Eighteen steps would be a fair way to count this, but counts aside: a minibinder on acyl carrier protein

The binder covered a largely helical, strongly acidic face of acyl carrier protein from Spirochaetales, where aspartates and glutamates surround an exposed methionine and leucine. The binder, 87 residues long, laid its first two helices against this surface. All structures and outcomes here were predicted by computer modelling and have not been checked by experiment.

Target sequence: MSNNEVFEKVKAIIADKLAVDEDSITRDSSFVNDLKADSMDILDLVSGFEEEFDITIPDDKGRAFETVGEAVDYLATLI

Starting binder: SEEEEEEEAEKLFRKFRARFEKERAKIRELLKKGGNDPKDKKKIIRIARRLLYIVEIVRPRVPHRPEYQKQLEEIERELRSILKAVQ

Modelled complex:
Amino acid sequence: MSNNEVFEKVKAIIADKLAVDEDSITRDSSFVNDLKADSMDILDLVSGFEEEFDITIPDDKGRAFETVGEAVDYLATLI
Amino acid sequence: SEEEEEEEAEKLFRKFRARFEKERAKIRELLKKGGNDPKDKKKIIRIARRLLYIVEIVRPRVPHRPEYQKQLEEIERELRSILKAVQ
């Protein structure tokens, strides 16, 4: 799966979980500062990514994502 | 203020409890339907391990009071029991 295909799926999950406009999400979007996610929101997103891609994300790694692009790049290396 | 900070900490705990109850219901459905199915066991393990991680994140943010400490310990114990049962 290409990095862009992963990005499109990640955008859809973020928009659904955080109730934000999917088209407003960029690779540079910060989960905390731009998307206003708290600690539990971020872990809920990570669980969503795990379900979508049928993978397991280490807890420390999921917590470390600062931007959407970081999450997408990491996920793309696993798929 | 101290009251606002305590209210935020209580709100965080209530949010965690709601999430825990929702995920526990999901685990119960998976156990009832496919407790022997390796695929369902993997899902249960993933959910329980994530919730245990969240407990560790929430613990320092929750007010240091007996009622909150007891509830966290009970939740942690239940999650570990689930993991032991499916592994």

Each step made one or more replacements in the incumbent, the best binder up to that point, and was judged against it.

Step 1. K15L replaced a lysine in the binder's first helix that formed salt bridges with the target's Asp38 and Asp41 and leaned on its Met40. The design ranked worse and was dropped. No reliable binding pose emerged, probably because leucine offered the aspartates no positive charge.

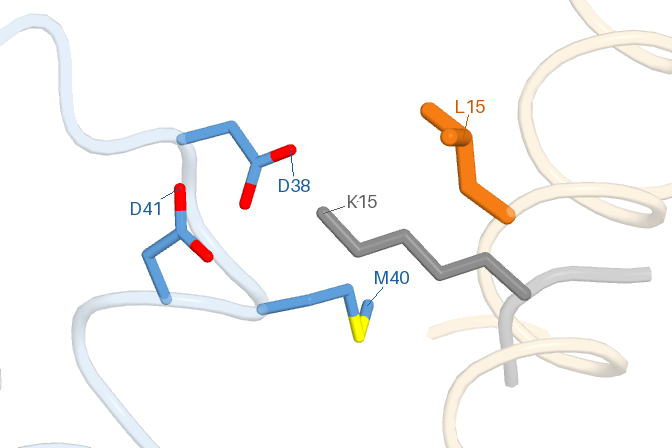
K15L beside target Asp38, Met40 and Asp41, with the old side chain gray, the new one orange and target residues blue. Each close-up shows one of several predicted models, with close polar atoms joined by dashes; the text goes by what most predictions agree on, which may be fewer bonds.

Step 2. R19I exchanged a first-helix arginine that lay against the target's Asp44 and paired with its charge. This design ranked far better and became the incumbent. Isoleucine touched both Asp44 and Met40, while binder Val58 also reached Met40 and binder Lys26 met target Glu51. A compact nonpolar side chain may have let the helices seat more snugly, outweighing the lost salt bridge.

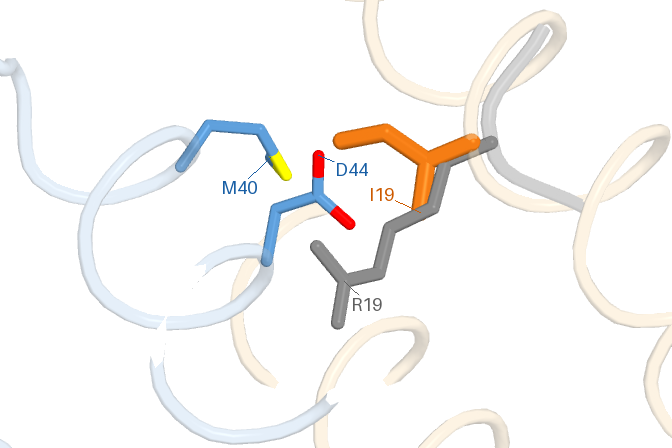
R19I near target Met40 and Asp44, with the old binder laid onto the new pose.

Step 3. I19P put proline in place of that isoleucine, which touched target Met40 and Asp44. The result ranked far worse, so isoleucine stayed. The model could not place the binder with confidence. Proline lacks a backbone amide hydrogen and likely disrupted the helix.

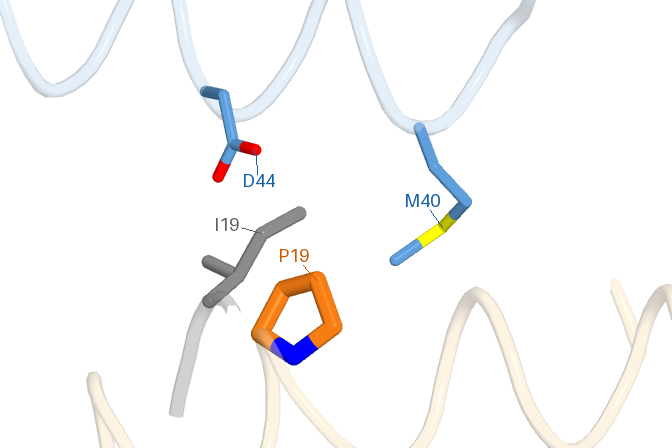
I19P with target Met40 and Asp44.

Step 4. V58A shortened a second-helix valine resting on the target's Met40. The ranking hardly moved, and valine was retained. Alanine only grazed Met40, but binder Ile57 and Arg50 picked up contacts with target Ser39 and Leu43, which perhaps compensated.

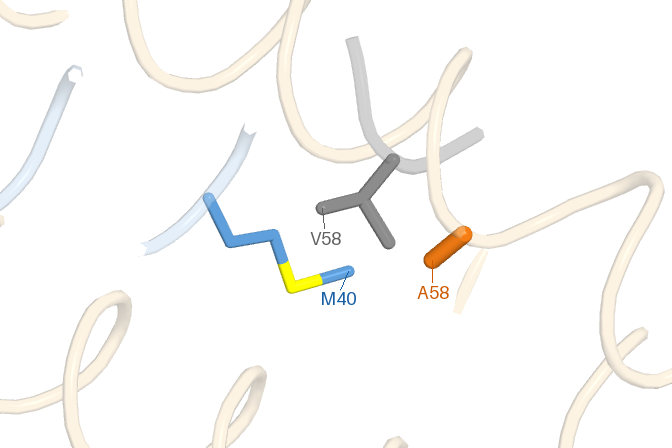
V58A next to target Met40.

Step 5. R50L removed a second-helix arginine that formed a salt bridge with the target's Glu50. It ranked about level with the incumbent and was not adopted. Leucine settled against target Leu43, Asp44 and Ser47, while binder Ile19 lost its contacts. The gains and losses seem to have cancelled.

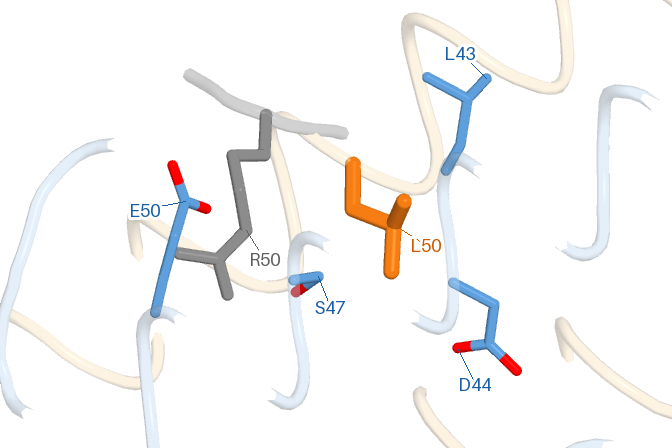
R50L among target Leu43, Asp44, Ser47 and Glu50.

Step 6. L12Q changed a first-helix leucine lying against the target's Met40. The design ranked better, and Gln12 joined Ile19 in the incumbent. Glutamine kept the Met40 contact, while binder Lys15 drew closer to target Asp41 and binder Arg50 met target Leu43. A long polar side chain may suit a spot where methionine borders acidic residues.

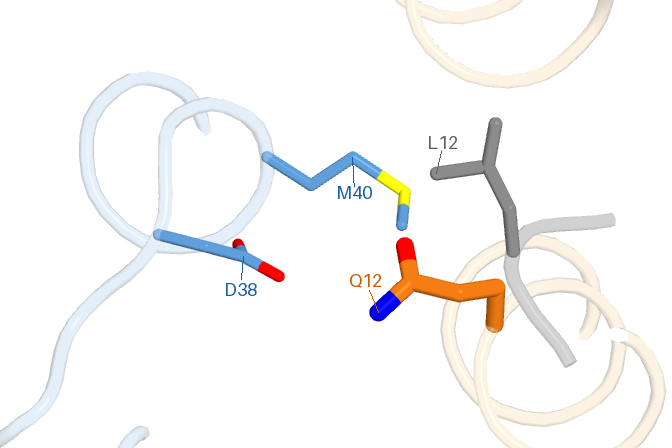
L12Q beside target Asp38 and Met40.

Step 7. I19T substituted threonine for the binder's Ile19, which now rested on target Asp44. Ranking far worse, the variant was discarded. It had no dependable pose. Threonine is branched like isoleucine but smaller and polar, so branching alone was apparently insufficient.

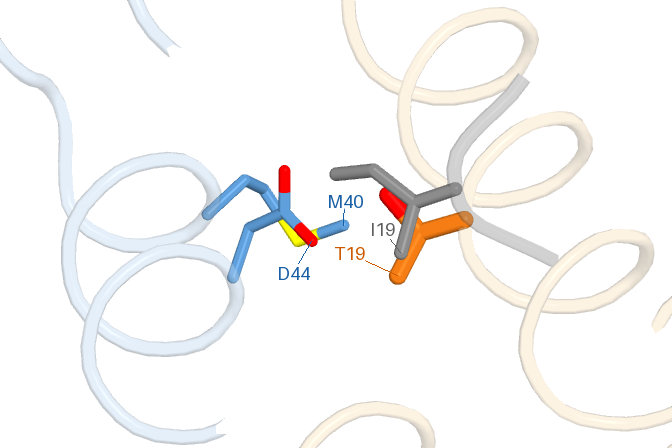
I19T with target Met40 and Asp44.

Step 8. I19F placed an aromatic ring at the same binder position, over target Asp44. This too ranked far worse and was rejected. Phenylalanine touched target Met40 and Asp44, but binder Gln12 parted from Met40 and binder Arg50 from target Leu43. The ring was probably too bulky for its neighbours to stay seated.

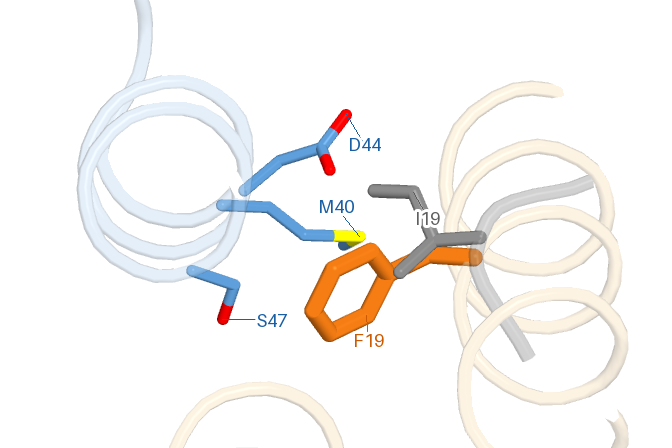
I19F near target Met40, Asp44 and Ser47.

Step 9. Q12S, R50D and Y53F came together. Binder Gln12 had touched target Met40, and binder Tyr53 had touched target Leu43 and hydrogen-bonded to Arg63. Binder Arg50 had reached the target's Leu43, Ser47, Glu50, Asp59 and Ile57 backbone. The combination ranked far worse, and none of it was kept. Serine only brushed Met40, phenylalanine lost the hydrogen bond, and the new aspartate sat close to target Glu50. Charge repulsion was a plausible cause, though the replacements could not be separated.

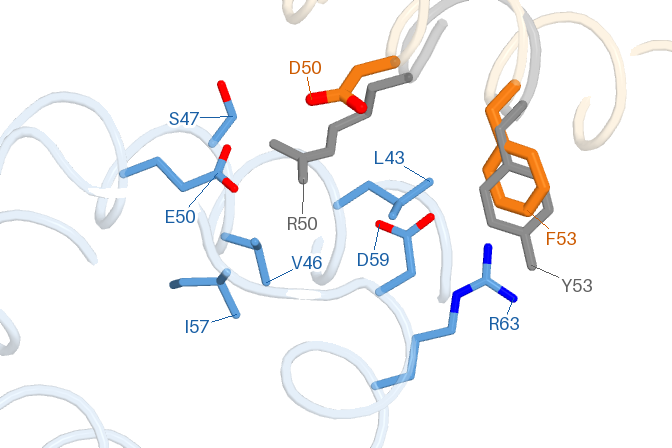
R50D and Y53F with target residues including Leu43, Glu50, Asp59 and Arg63.

Step 10. Y53W, I57T and R61V altered the second helix. Binder Tyr53 had contacted target Leu43 and Arg63, binder Ile57 target Ser39, and binder Arg61 target Asp38 and Ser39. The trio ranked far worse, leaving the incumbent in place. Tryptophan lay against target Asp59 and Arg63, threonine scarcely reached Ser39, and valine made no lasting contact. Binder Arg50 also lost hydrogen bonds, so the cost may have been shared.

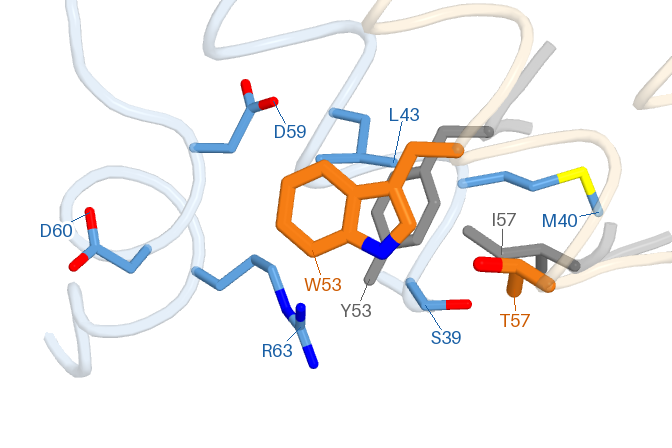
Y53W and I57T with target residues including Ser39, Leu43, Asp59 and Arg63.

Step 11. K26G stripped the side chain from a first-helix lysine paired with the target's Glu51. The design ranked far worse and was set aside. Glycine made no steady contact, and even the distant binder Gln12 left target Met40. Glycine's flexibility may have loosened the helix, so the lost salt bridge need not have been the cause.

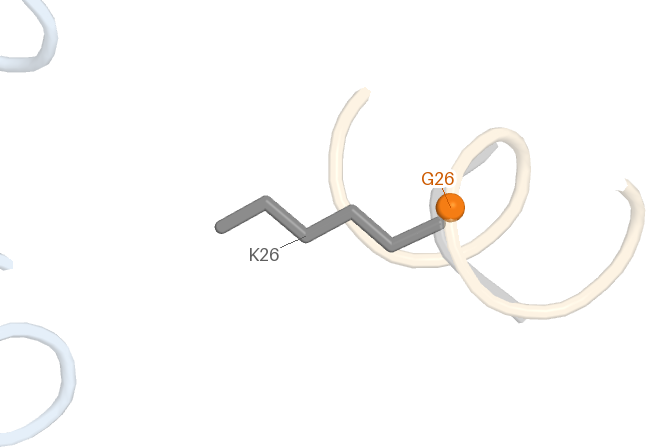
K26G, with the old binder laid onto the new pose and no target residue near enough to draw.

Step 12. P63K replaced a binder loop proline that had no regular contact with the target. The ranking was essentially unchanged, and proline remained. Lysine found no partner either, which probably explained the indifference, although binder Gln12 slipped off target Met40.

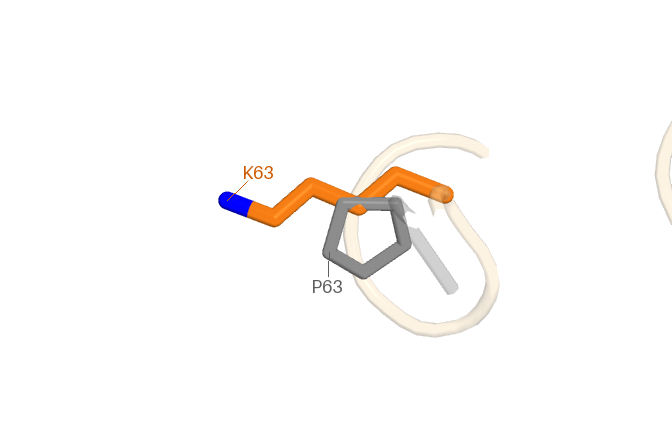
P63K, with no target residue close enough to show.

Step 13. K15Q neutralized the binder lysine that bridged to target Asp38 and Asp41 and touched Met40. It ranked far worse, and lysine was kept. As with leucine, no convincing pose was found. Since both a polar and a nonpolar substitute fell short, the positive charge was likely what mattered.

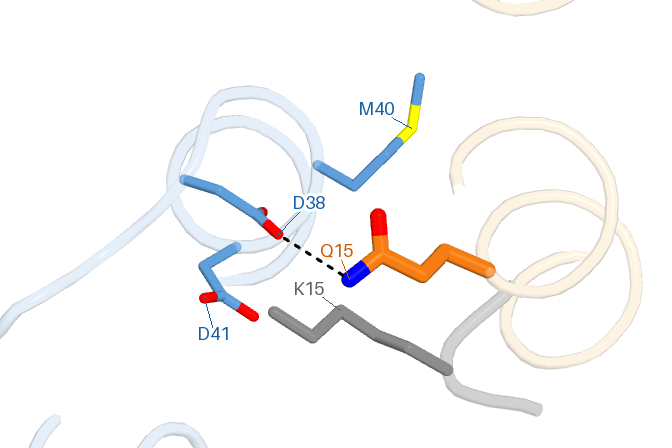
K15Q beside target Asp38, Met40 and Asp41.

Step 14. I57L swapped the binder isoleucine lying on target Ser39 for its isomer. The two designs ranked about the same, so the incumbent stood. Leucine preserved that contact, although binder Arg50, Tyr53 and Arg61 each lost a hydrogen bond. Either aliphatic shape seemed acceptable.

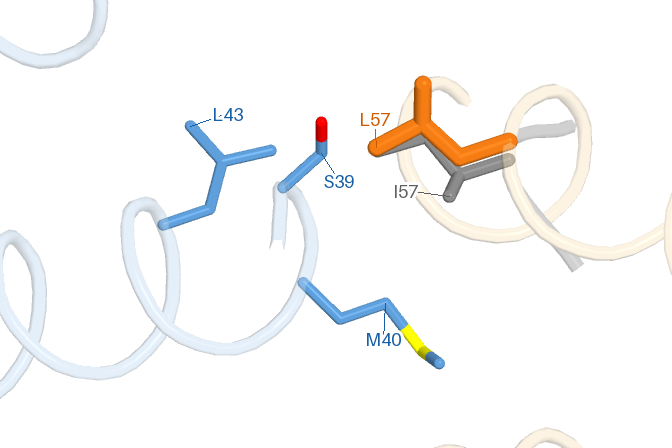
I57L near target Ser39, Met40 and Leu43.

Step 15. I19G removed the binder side chain resting on target Asp44. The variant ranked worse and went no further. The pose shifted, glycine just grazed target Met40, and binder Gln12 and Lys15 lost their hold on that methionine. Isoleucine's bulk probably helped position the helix, but the contacts did not explain why glycine cost less than threonine.

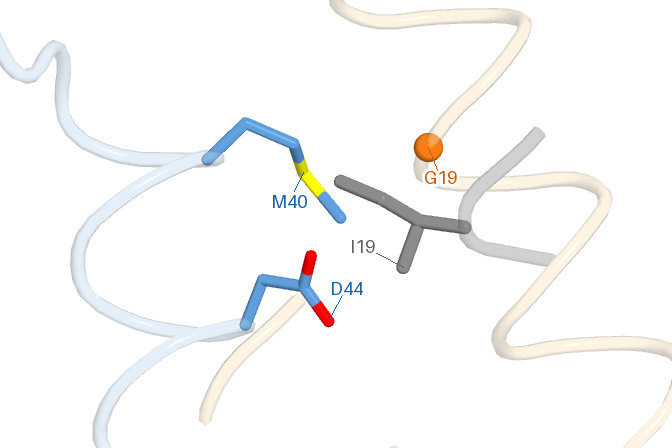
I19G with target Met40 and Asp44.

Step 16. F16W enlarged a first-helix phenylalanine that only skimmed the target's Met40. The replacement ranked far worse and was not carried forward. Tryptophan came no closer, while binder Lys15 and Val58 lost touch with Met40. The larger ring may have crowded the binder's own helices.

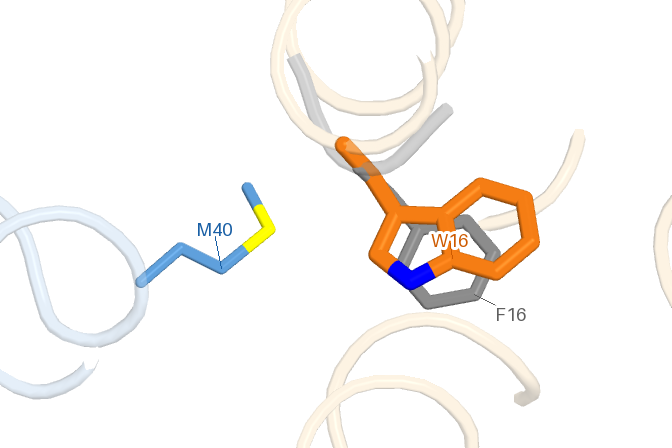
F16W next to target Met40.

Step 17. K26R, Y53L and R61K were made at once. Binder Lys26 had paired with target Glu51, binder Tyr53 had contacted target Leu43 and Arg63, and binder Arg61 had engaged target Asp38 and Ser39. The design ranked better, and all three entered the incumbent. Arg26 had no steady partner, Leu53 lay against target Asp59, and Lys61 only brushed Asp38. These sparser contacts did not explain the gain, and no single replacement could be credited.

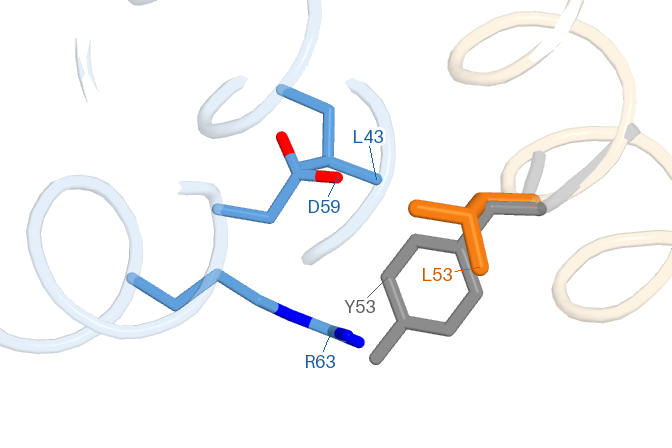
Y53L among target Leu43, Asp59 and Arg63.

Step 18. E2R reversed the charge of a glutamate at the start of the binder's first helix, which made no lasting target contact. It ranked no better or worse and was left out. Arginine also stayed clear of the target, presumably too remote to matter.

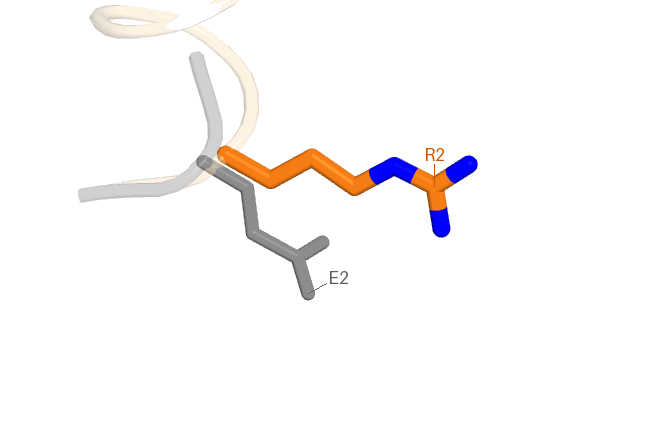
E2R, with no target residue within drawing distance.

The best design came from step 17 and carried L12Q, R19I, K26R, Y53L and R61K. It ranked far better than the starting binder, and its interface was predicted with confidence.

Final binder: SEEEEEEEAEKQFRKFRAIFEKERARIRELLKKGGNDPKDKKKIIRIARRLLLIVEIVRPKVPHRPEYQKQLEEIERELRSILKAVQ

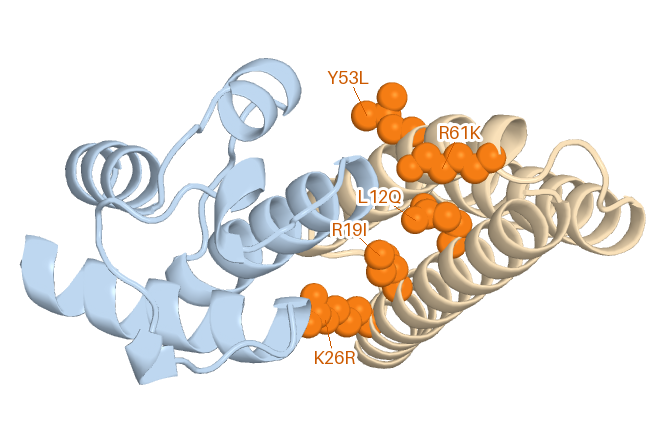
The final complex, with the target pale blue, the binder pale orange and side chains that differ from the start as orange spheres.

The predictions favored a binder that enclosed the target's Met40 and Leu43 with modest aliphatic side chains and met the surrounding acids with positive charge. The clearest preferences were in the first helix. Binder position 15 called for lysine, paired with target Asp38 and Asp41. Position 19, over target Asp44, favored isoleucine above every alternative tried. Position 12 did better with glutamine than leucine, and in the final design Gln12 touched target Met40 and hydrogen-bonded to Asp38.

In the second helix, binder Ile54, Ile57 and Val58 covered target Met40, with Ile54 also on Leu43 and binder Leu53 against target Asp59. Leucine at 57 and alanine at 58 were tolerated. Binder Lys39, Lys43, Arg46 and Arg50 paired with the target's Asp54, Glu51, Glu50 and Asp59, although leucine served about as well at binder position 50 when tried.

The predictions argued against neutralizing binder Lys15, putting proline or glycine at the first-helix positions tested, and enlarging binder position 16 or placing a ring at 19. More tentatively, they disfavored an acidic side chain facing the target's Glu50.